# Antibody Fv variants against an S4 domain protein

The target is an RNA-binding S4 domain-containing protein from Actinomycetaceae.

Target sequence: MTTPQAPDPAYPSVPVRGEIKLGQFLKLANLVEDGSEARVAVQSGDVLVNGEVETRRGHHLSDGDVVEVDLPTGADGAVVALRD

Starting Fv, with heavy (HC) and light (LC) chains each numbered sequentially: VH: QVQLVQSGAEVKKPGSSVKVSCKASGYTFTKYPISWVRQAPGQGLEYLGYIIPIVGTTNYNEKFKGRVTITADKSTSTAYMELSSLRSEDTAVYYCARLNLGLEYRGAIDVWGQGTMVTVSS VL: DVVMTQSPLSLPVTLGQPASISCRSSQSLQVELGNNMLNWFQQRPGQSPRRLIYKASNRVSGVPDRFSGSGSGTDFTLKISRVEAEDVGVYYCMQSLKSPTTFGQGTKLEIK

A model of the two together, with the target as the first chain:
């Protein structure tokens, strides 16, 4: 079955309880495989928060933040969904 | 496909306000910030600010001293930029843009609106 | 704000000859693992800008290979190896590391 090439799909909303830092979210959202990959992606300038480069894995994320990883194979991303 | 369409040209008097619209289509409006950039005749590009449509968070260039307001309507996939207390030096083409820092995977490239000429004259 | 300074501001070039545009930033644009968050845009007369180069040296897909970017830290260069008539326009560098995003003044490339 031939599936039409879709335009960019909507990024998933990833539920999070309490506060979360960028490095933790990258792993939780499966945008990277582990903490080492999170560090390399962030320190290479390959991670965007709301369309801007974020260079600190310890950056606190807010509800609705769009996190993207810009890799040679393409961009992938997720949206932070804070839960009470 | 991916498209930003802006409202038409405006002629304004000094001291008034202008509100330019930017309607997005062909992608999920809330995924990306919408940025606003202007260009005075014969001059370079100047960044005004952006909005993150899903939450309404904005960031403004301090140069405009609170004269700029950027808003978004998720239900119509439309961003707005309002500039108040207009001066003759605000005469410019105003662009909205979805700017992207990454590779071109699945439409991650930049998209610019066609520009809106705002003329401020007495 | 990060100040971006271009030179020259006007660049007349003979068709087929090389062209070179310099951009300097008031702060380093280099991230810890070595990438430089510097972009080059082209604006043809009457058109919206388009990105040519990202991360100082990477061509956007569809940009001819006669365009190349180089540099690091605070000093960057855009080169056109052989200028063609369609290259007429204004070229801007833009930094994408620090908010707010800032542009250079522009370099107007003309055929003489």
């Amino acid at each position: 079955m031939t599936t039409p090439q879709a335009p960019d799909p909507a990024y998933p909303s990833v539920p999070v309880r309490g506060e979360i830092k960028l490095g933790q979210f990258l792993k939780l959202a499966n945008l990277v495989e582990d903490g080492s990959e999170a560090r390399v992606a962030v320190q290479s300038g390959d991670v965007l928060v709301n369309g801007e480069v974020e260079t600190r894995r310890g950056h606190h994320l807010s509800d609705g933040d769009v996190v993207e990883v810009d890799l040679p194979t393409g961009a992938d991303g997720a949206v932070v969904a804070l839960r009470d | 496909q991916v498209q930003l369409v802006q409202s038409g040209a405006e002629v304004k008097k000094p001291g008034s306000s202008v509100k330019v619209s930017c309607k997005a289509s062909g992608y999920t409006f809330t995924k990306y910030p919408i940025s606003w950039v202007r260009q005075a005749p014969g001059q370079g590009l100047e960044y005004l600010g952006y909005i993150i449509p899903i939450v309404g968070t904005t960031n403004y260039n301090e140069k405009f001293k609170g004269r700029v307001t950027i808003t978004a309507d998720k239900s119509t996939s439309t961003a707005y930029m309002e500039l108040s207390s207009l001066r003759s030096e605000d005469t410019a083409v105003y662009y909205c843009a979805r700017l992207n820092l990454g590779l071109e995977y699945r439409g991650a490239i930049d998209v610019w609106g066609q520009g809106t000429m705002v003329t401020v004259s007495s | 704000d990060v100040v971006m300074t271009q030179s020259p501001l006007s660049l007349p070039v003979t068709l087929g000859q090389p062209a070179s545009i310099s951009c300097r930033s008031s702060q380093s644009l280099q991230v810890e693992l070595g990438n430089n968050m510097l972009n080059w845009f082209q604006q043809r007369p009457g058109q919206s800008p388009r990105r040519l180069i990202y991360k100082a040296s990477n061509r956007v897909s569809g940009v001819p290979d006669r365009f190349s970017g180089s540099g690091s830290g605070t000093d960057f260069t855009l080169k056109i190896s052989r200028v063609e008539a369609e290259d007429v326009g204004v070229y801007y560098c833009m930094q994408s590391l620090k908010s707010p995003t800032t542009f250079g003044q522009g370099t107007k490339l003309e055929i003489k």

All structures and changes in binding here are computed predictions, not measurements.

## Round 1: LC L33->F + LC N35->R

Predicted binding is weaker than for the start, which stays the running best. Originally, LC L33 rests against target V40 and Q43, and LC N35 hydrogen-bonds to the backbone of target S44. The variant cannot be placed reliably, so crowding by the larger side chains is only a possibility.

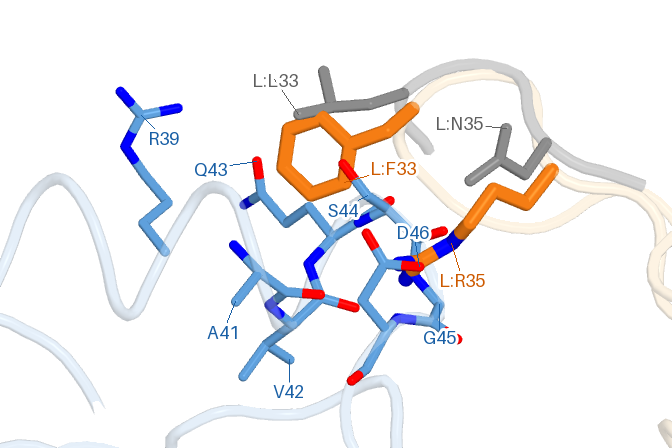
LC L33->F + LC N35->R overlaid on the earlier pose near target Q43 and S44, with old side chains gray, new ones orange and target residues blue. Throughout, dashed lines are the polar contacts of just the one model drawn; only those that persist from model to model count as bonds in the text.

## Round 2: HC V55->L + HC L101->Y + LC L97->F

This variant greatly underperforms the start in silico. Before mutation, HC V55 sits against target G64, HC L101 grazes target L48, G51 and V53, and LC L97 grazes target V53 and T55. Each side chain grows, but with no dependable pose the loss cannot be traced.

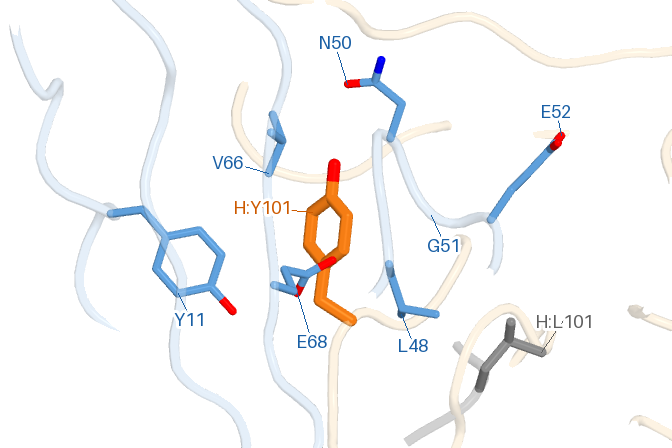
HC L101->Y overlaid on the earlier pose, near target L48, G51 and E68.

## Round 3: HC K31->M + HC L103->M

Predicted affinity is essentially unchanged, and the start remains the running best. HC M31 trades target A10 and Y11 for V79. HC M103 lies across target L48, E68, V69, D70 and A75, where leucine only brushes D70. The changes may offset each other, or both may matter little.

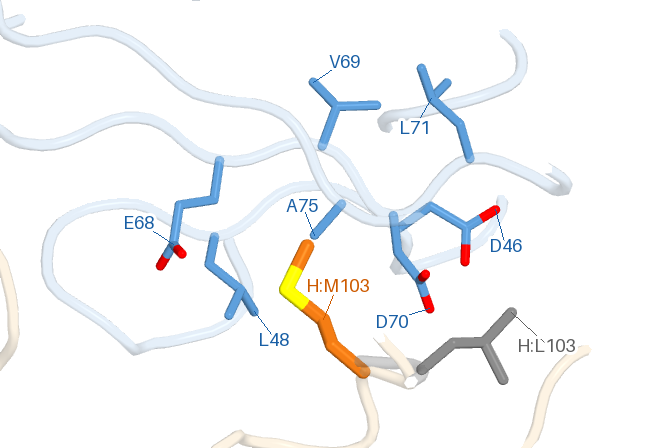
HC L103->M among target L48, E68, V69, D70 and A75.

## Round 4: HC Y50->H + HC T57->R

Predicted binding is much stronger, and this variant becomes the running best. In CDR-H2, HC T57 has no lasting contact, whereas arginine lies against target N50, hydrogen-bonds to the D63 backbone and forms a salt bridge with D65. HC H50 exchanges tyrosine's hydrogen bond to target E52 for one to the N50 backbone, while touching G51 and E52.

Nearby, HC N59 now bonds to target E52, and HC V55 meets target V66. A long cation reaching an acidic patch plausibly helps, though this round does not separate the mutations.

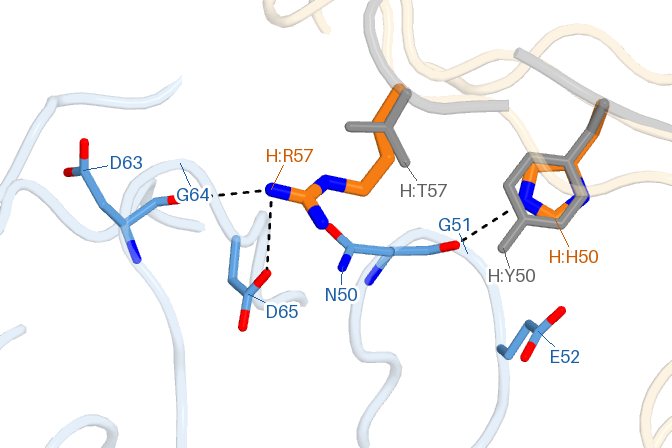
HC Y50->H + HC T57->R near target N50, E52, D63 and D65, with the old binder overlaid on the new pose.

## Round 5: HC R57->K + HC L103->P

Predicted affinity decreases sharply from the running best. HC K57 keeps the salt bridge to target D65 but lacks the bond to the D63 backbone. HC P103 leaves target L48, E68 and D70 for P72. The pose shifts, and HC E104 and Y105 lose their backbone hydrogen bonds to target D70, suggesting that proline distorts CDR-H3.

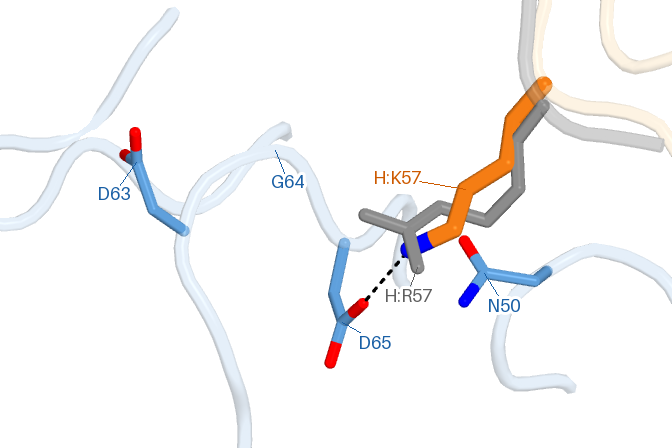
HC R57->K beside target N50, D63 and D65.

## Round 6: HC K31->Q + HC G102->D + LC L33->K

The predicted effect is strongly negative, and no trustworthy pose emerges. In the running best, HC K31 touches target D8 and Y11, HC G102 skims target D46 and D70, and LC L33 covers target V40 and Q43. An aspartate beside acids may be repelled, and lysine may suit the nonpolar target V40 poorly.

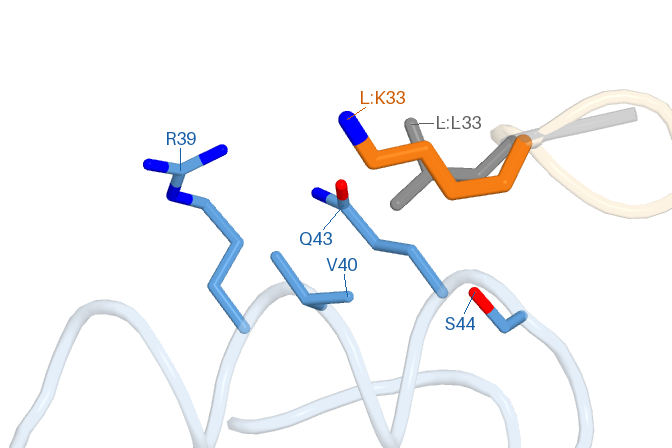
LC L33->K with target R39, V40, Q43 and S44.

## Round 7: HC P33->L + HC E104->R

The pair underperforms the running best in silico. HC position 33 only grazes target G51 with either side chain. HC R104 preserves the backbone hydrogen bond to target D70 and adds a salt bridge with D46. These contacts look favorable and do not explain the decline.

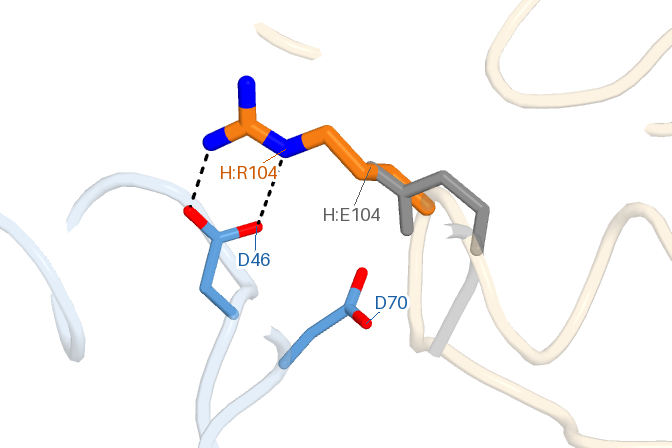
HC E104->R beside target D46 and D70.

## Round 8: HC V55->T + HC Y105->G + LC L33->N

Predicted binding is far weaker. Glycine gives up the hold of HC Y105 on target D70, L71 and P72, and neighboring HC L103 and E104 lose contacts too, perhaps because the loop is more flexible. HC T55 keeps target V66 but loses V79. LC N33 gains a hydrogen bond to target S44 while leaving V40. New contacts elsewhere, including HC R106 against target D46, do not appear to compensate.

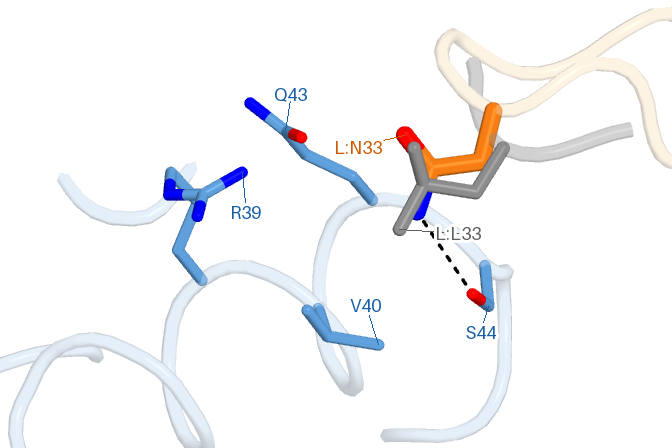
LC L33->N near target V40, Q43 and S44.

## Round 9: LC N35->Y + LC K55->Y

A large decrease in predicted affinity follows. In the running best, LC N35 bonds to the backbone of target S44, and LC K55 forms a salt bridge with target D46. The tyrosines add bulk and remove a positive charge, either of which could hurt, but the variant's placement is too uncertain to tell.

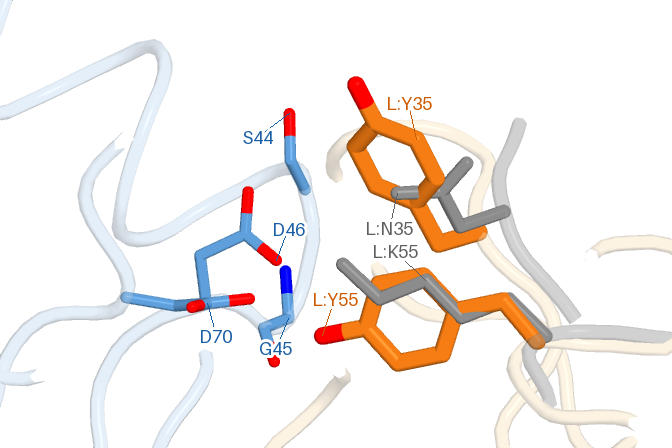
LC N35->Y + LC K55->Y overlaid on the earlier pose, near target S44, D46 and D70.

## Round 10: HC K31->R + HC H50->Y + HC Y105->R

The predicted effect is negative, so the round 4 design stays the running best. In a shifted pose, HC R31 loses target D8 and only brushes Y11 and V66. HC Y50 touches target N50 without histidine's hydrogen bond. HC R105 abandons target D70, L71 and P72 for faint contact with A75. Any of these losses could contribute.

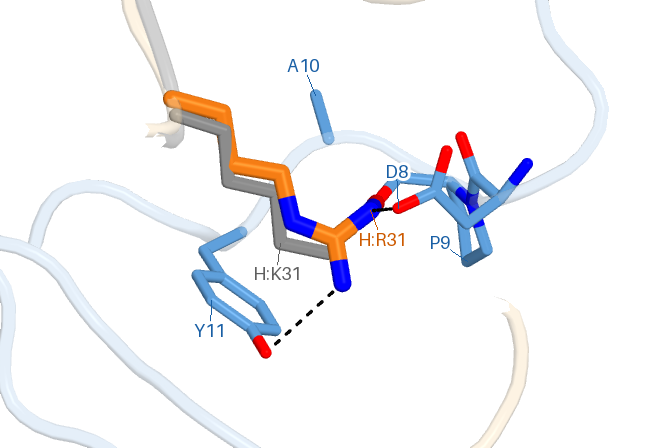
HC K31->R near target D8, P9, A10 and Y11, with the old binder overlaid on the new pose.

## Round 11: HC K31->R + HC I52->Y + HC Y105->K

Predicted affinity increases, and all three mutations enter the running best. HC R31 retains target D8 and Y11, adding hydrogen bonds to Y11 and the backbones of P9 and A75. HC Y52 keeps isoleucine's contacts with target N50 and V66 and also bonds to E68 and the G51 backbone. HC K105 loses target L71 and P72, but keeps the backbone bond to D70 and forms a salt bridge with D46.

Tyrosine's ring and hydroxyl seem suited to a partly nonpolar, partly polar patch, although no mutation can be credited alone. HC R31 makes little contact in round 10, so its role appears to depend on context.

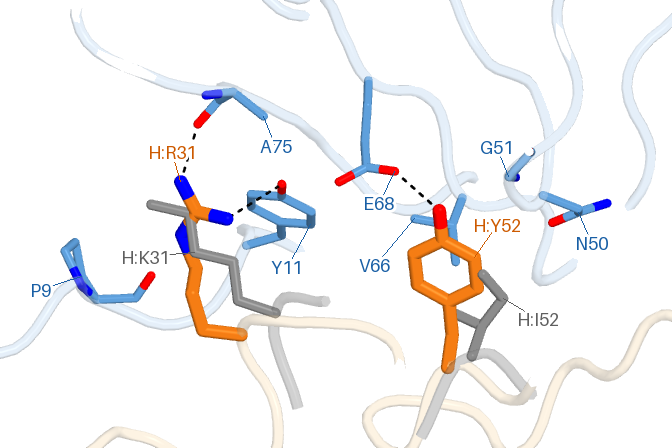
HC K31->R + HC I52->Y with target P9, Y11, G51, V66 and E68.

## Round 12: HC T30->L + HC I54->T + LC N35->T

Against the new running best, predicted binding is weaker. HC I54 nestles against target Y11 and V79, whereas threonine scarcely reaches V79. HC L30 loses a marginal contact with target A10, and LC T35 preserves the bond to the target S44 backbone. Lost hydrophobic contact at HC position 54 is a likely contributor.

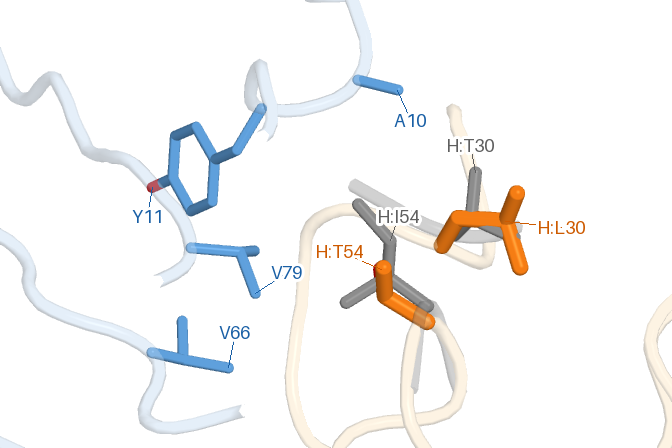
HC I54->T + HC T30->L near target A10, Y11 and V79.

## Round 13: HC R57->H + LC L33->Q + LC K55->V

In silico, this set underperforms by a wide margin. HC H57 bonds to target N50 but no longer reaches D63 or D65, and LC V55 loses the salt bridge to target D46. LC Q33 adds a hydrogen bond to target Q43 while leaving V40. The new neutral bonds probably cannot replace the charge pairs.

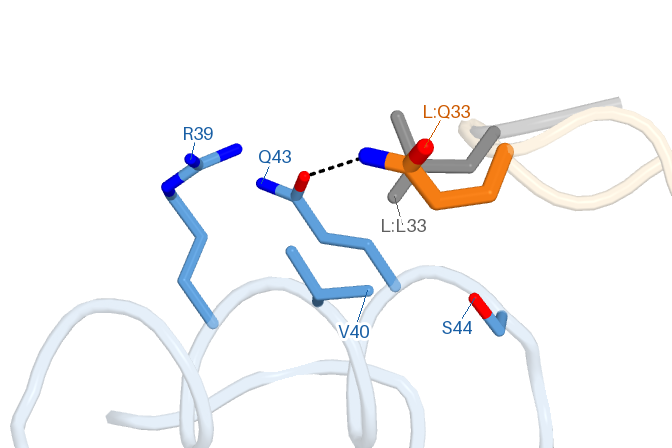
LC L33->Q beside target V40, Q43 and S44.

## Round 14: HC Y52->A + LC L33->F

Predicted affinity decreases steeply. HC A52 loses tyrosine's contacts with target N50, G51, V66 and E68, the pose moves, and HC I54 slips off target Y11. LC F33 still covers target V40 and Q43 but lacks the backbone bond to Q43. Removing the tyrosine may dominate, though LC F33 also accompanies the decline in round 1.

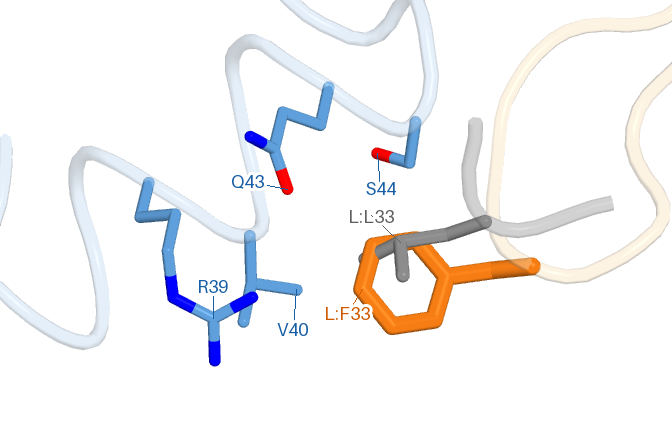
LC L33->F with target V40, Q43 and S44.

## Round 15: HC H50->Y + HC N100->L

Here predicted binding is much weaker. HC Y50 keeps the bond to the target N50 backbone and adds one to E52, but leaves G51. HC L100 loses a faint contact with target E68. The cost may be indirect: HC Y52 loses its bond to target G51, HC R31 its bond to target A75, and HC I54 its contact with target Y11.

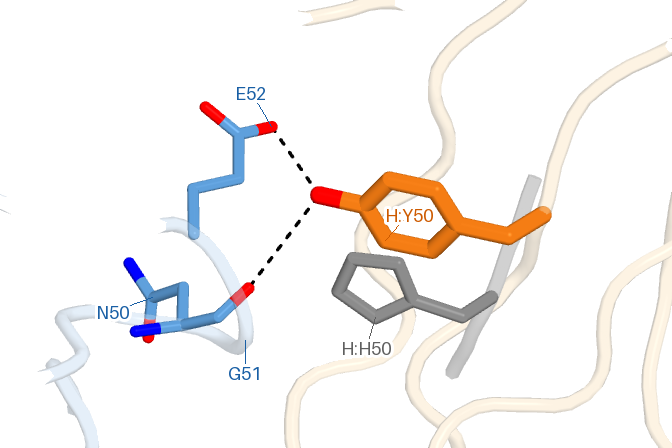
HC H50->Y beside target N50, G51 and E52.

## Round 16: HC L101->I + LC T101->R

The variant outperforms the running best in silico and replaces it. Neither original residue has a persistent target contact. LC R101 now hydrogen-bonds to the backbone of target G51, while HC I101 just brushes target L48.

Elsewhere, LC K55 gains a salt bridge with target D70, HC L103 reaches target A75 and HC K105 reaches target L71, although LC S99 loses its bond to target E52. Both arginine's reach and these adjustments may contribute.

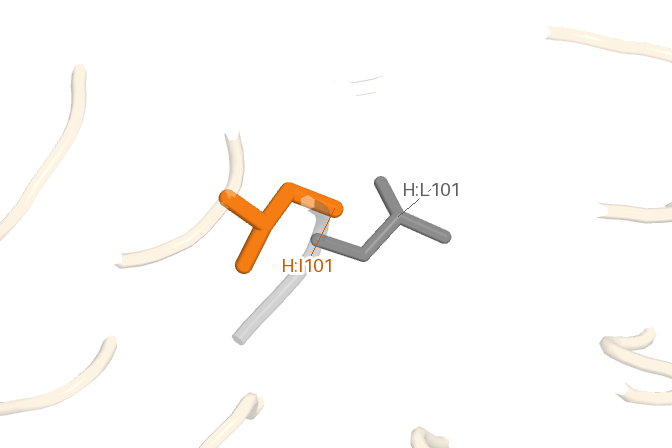
HC L101->I, with no target residue near enough to be drawn.

## Round 17: HC R57->Y + LC V31->T

The predicted effect is large and negative, and neither mutation is kept. HC Y57 stays against target N50 and bonds to E52, but forfeits the D63 hydrogen bond and D65 salt bridge. LC T31 trades contact with target G45 for a bond to the Q43 backbone. HC Y52 also loses its bond to target G51. As in rounds 5 and 13, replacing HC R57 appears costly, though it never changes alone.

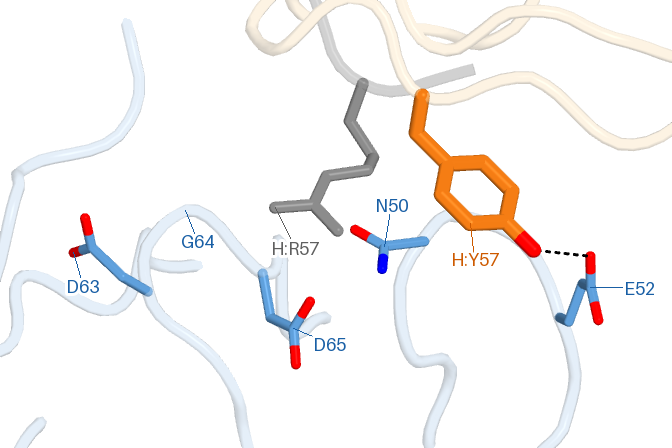
HC R57->Y near target N50, E52, D63 and D65.

## The final design

The round 16 design is the overall best, with much stronger predicted binding than the start and a confidently modelled interface. It carries HC K31->R + HC Y50->H + HC I52->Y + HC T57->R + HC L101->I + HC Y105->K + LC T101->R.

Final sequence: VH: QVQLVQSGAEVKKPGSSVKVSCKASGYTFTRYPISWVRQAPGQGLEYLGHIYPIVGRTNYNEKFKGRVTITADKSTSTAYMELSSLRSEDTAVYYCARLNIGLEKRGAIDVWGQGTMVTVSS VL: DVVMTQSPLSLPVTLGQPASISCRSSQSLQVELGNNMLNWFQQRPGQSPRRLIYKASNRVSGVPDRFSGSGSGTDFTLKISRVEAEDVGVYYCMQSLKSPRTFGQGTKLEIK

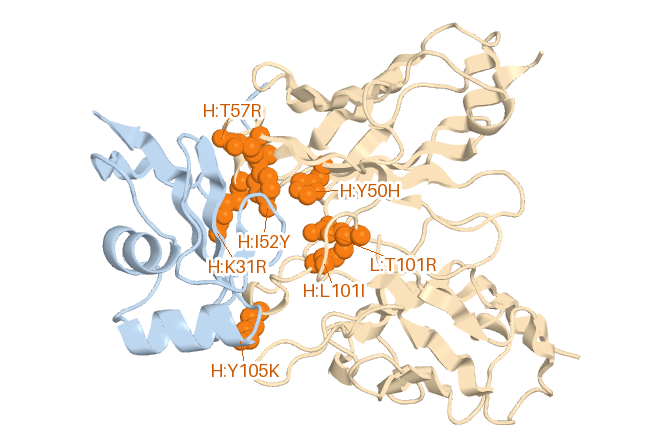
The whole final complex, with the target pale blue, the binder pale orange and side chains that differ from the start as orange spheres.

## What this target wants from a binder

The predictions favor well-placed cations against the target's acidic side chains and exposed backbone: HC R57 at target D63 and D65, HC K105 and LC K55 at target D46 and D70, HC R31 at target D8, P9 and Y11, and LC R101 at target G51. Around target N50 and G51, they favor the hydrogen-bonding rings of HC H50 and Y52, the latter also reaching target V66 and E68.

They also favor aliphatic side chains on the nonpolar patches: HC I54 and V55 at target V79, HC L103 at target L48, and LC L33 at target V40. A small polar residue at LC position 35 suits target S44, and the backbone of HC positions 104 and 105 is best kept bonded to target D70.

Because mutations come in groups, single-position preferences remain inferences. The predictions argue against replacing HC R57 or LC K55, shrinking HC Y52, restoring tyrosine at HC position 50, adding bulk at LC position 35, making the aliphatic contacts polar, or introducing HC D102, P103 or G105. An added salt bridge or hydrogen bond does not ensure stronger predicted binding, especially when existing contacts give way.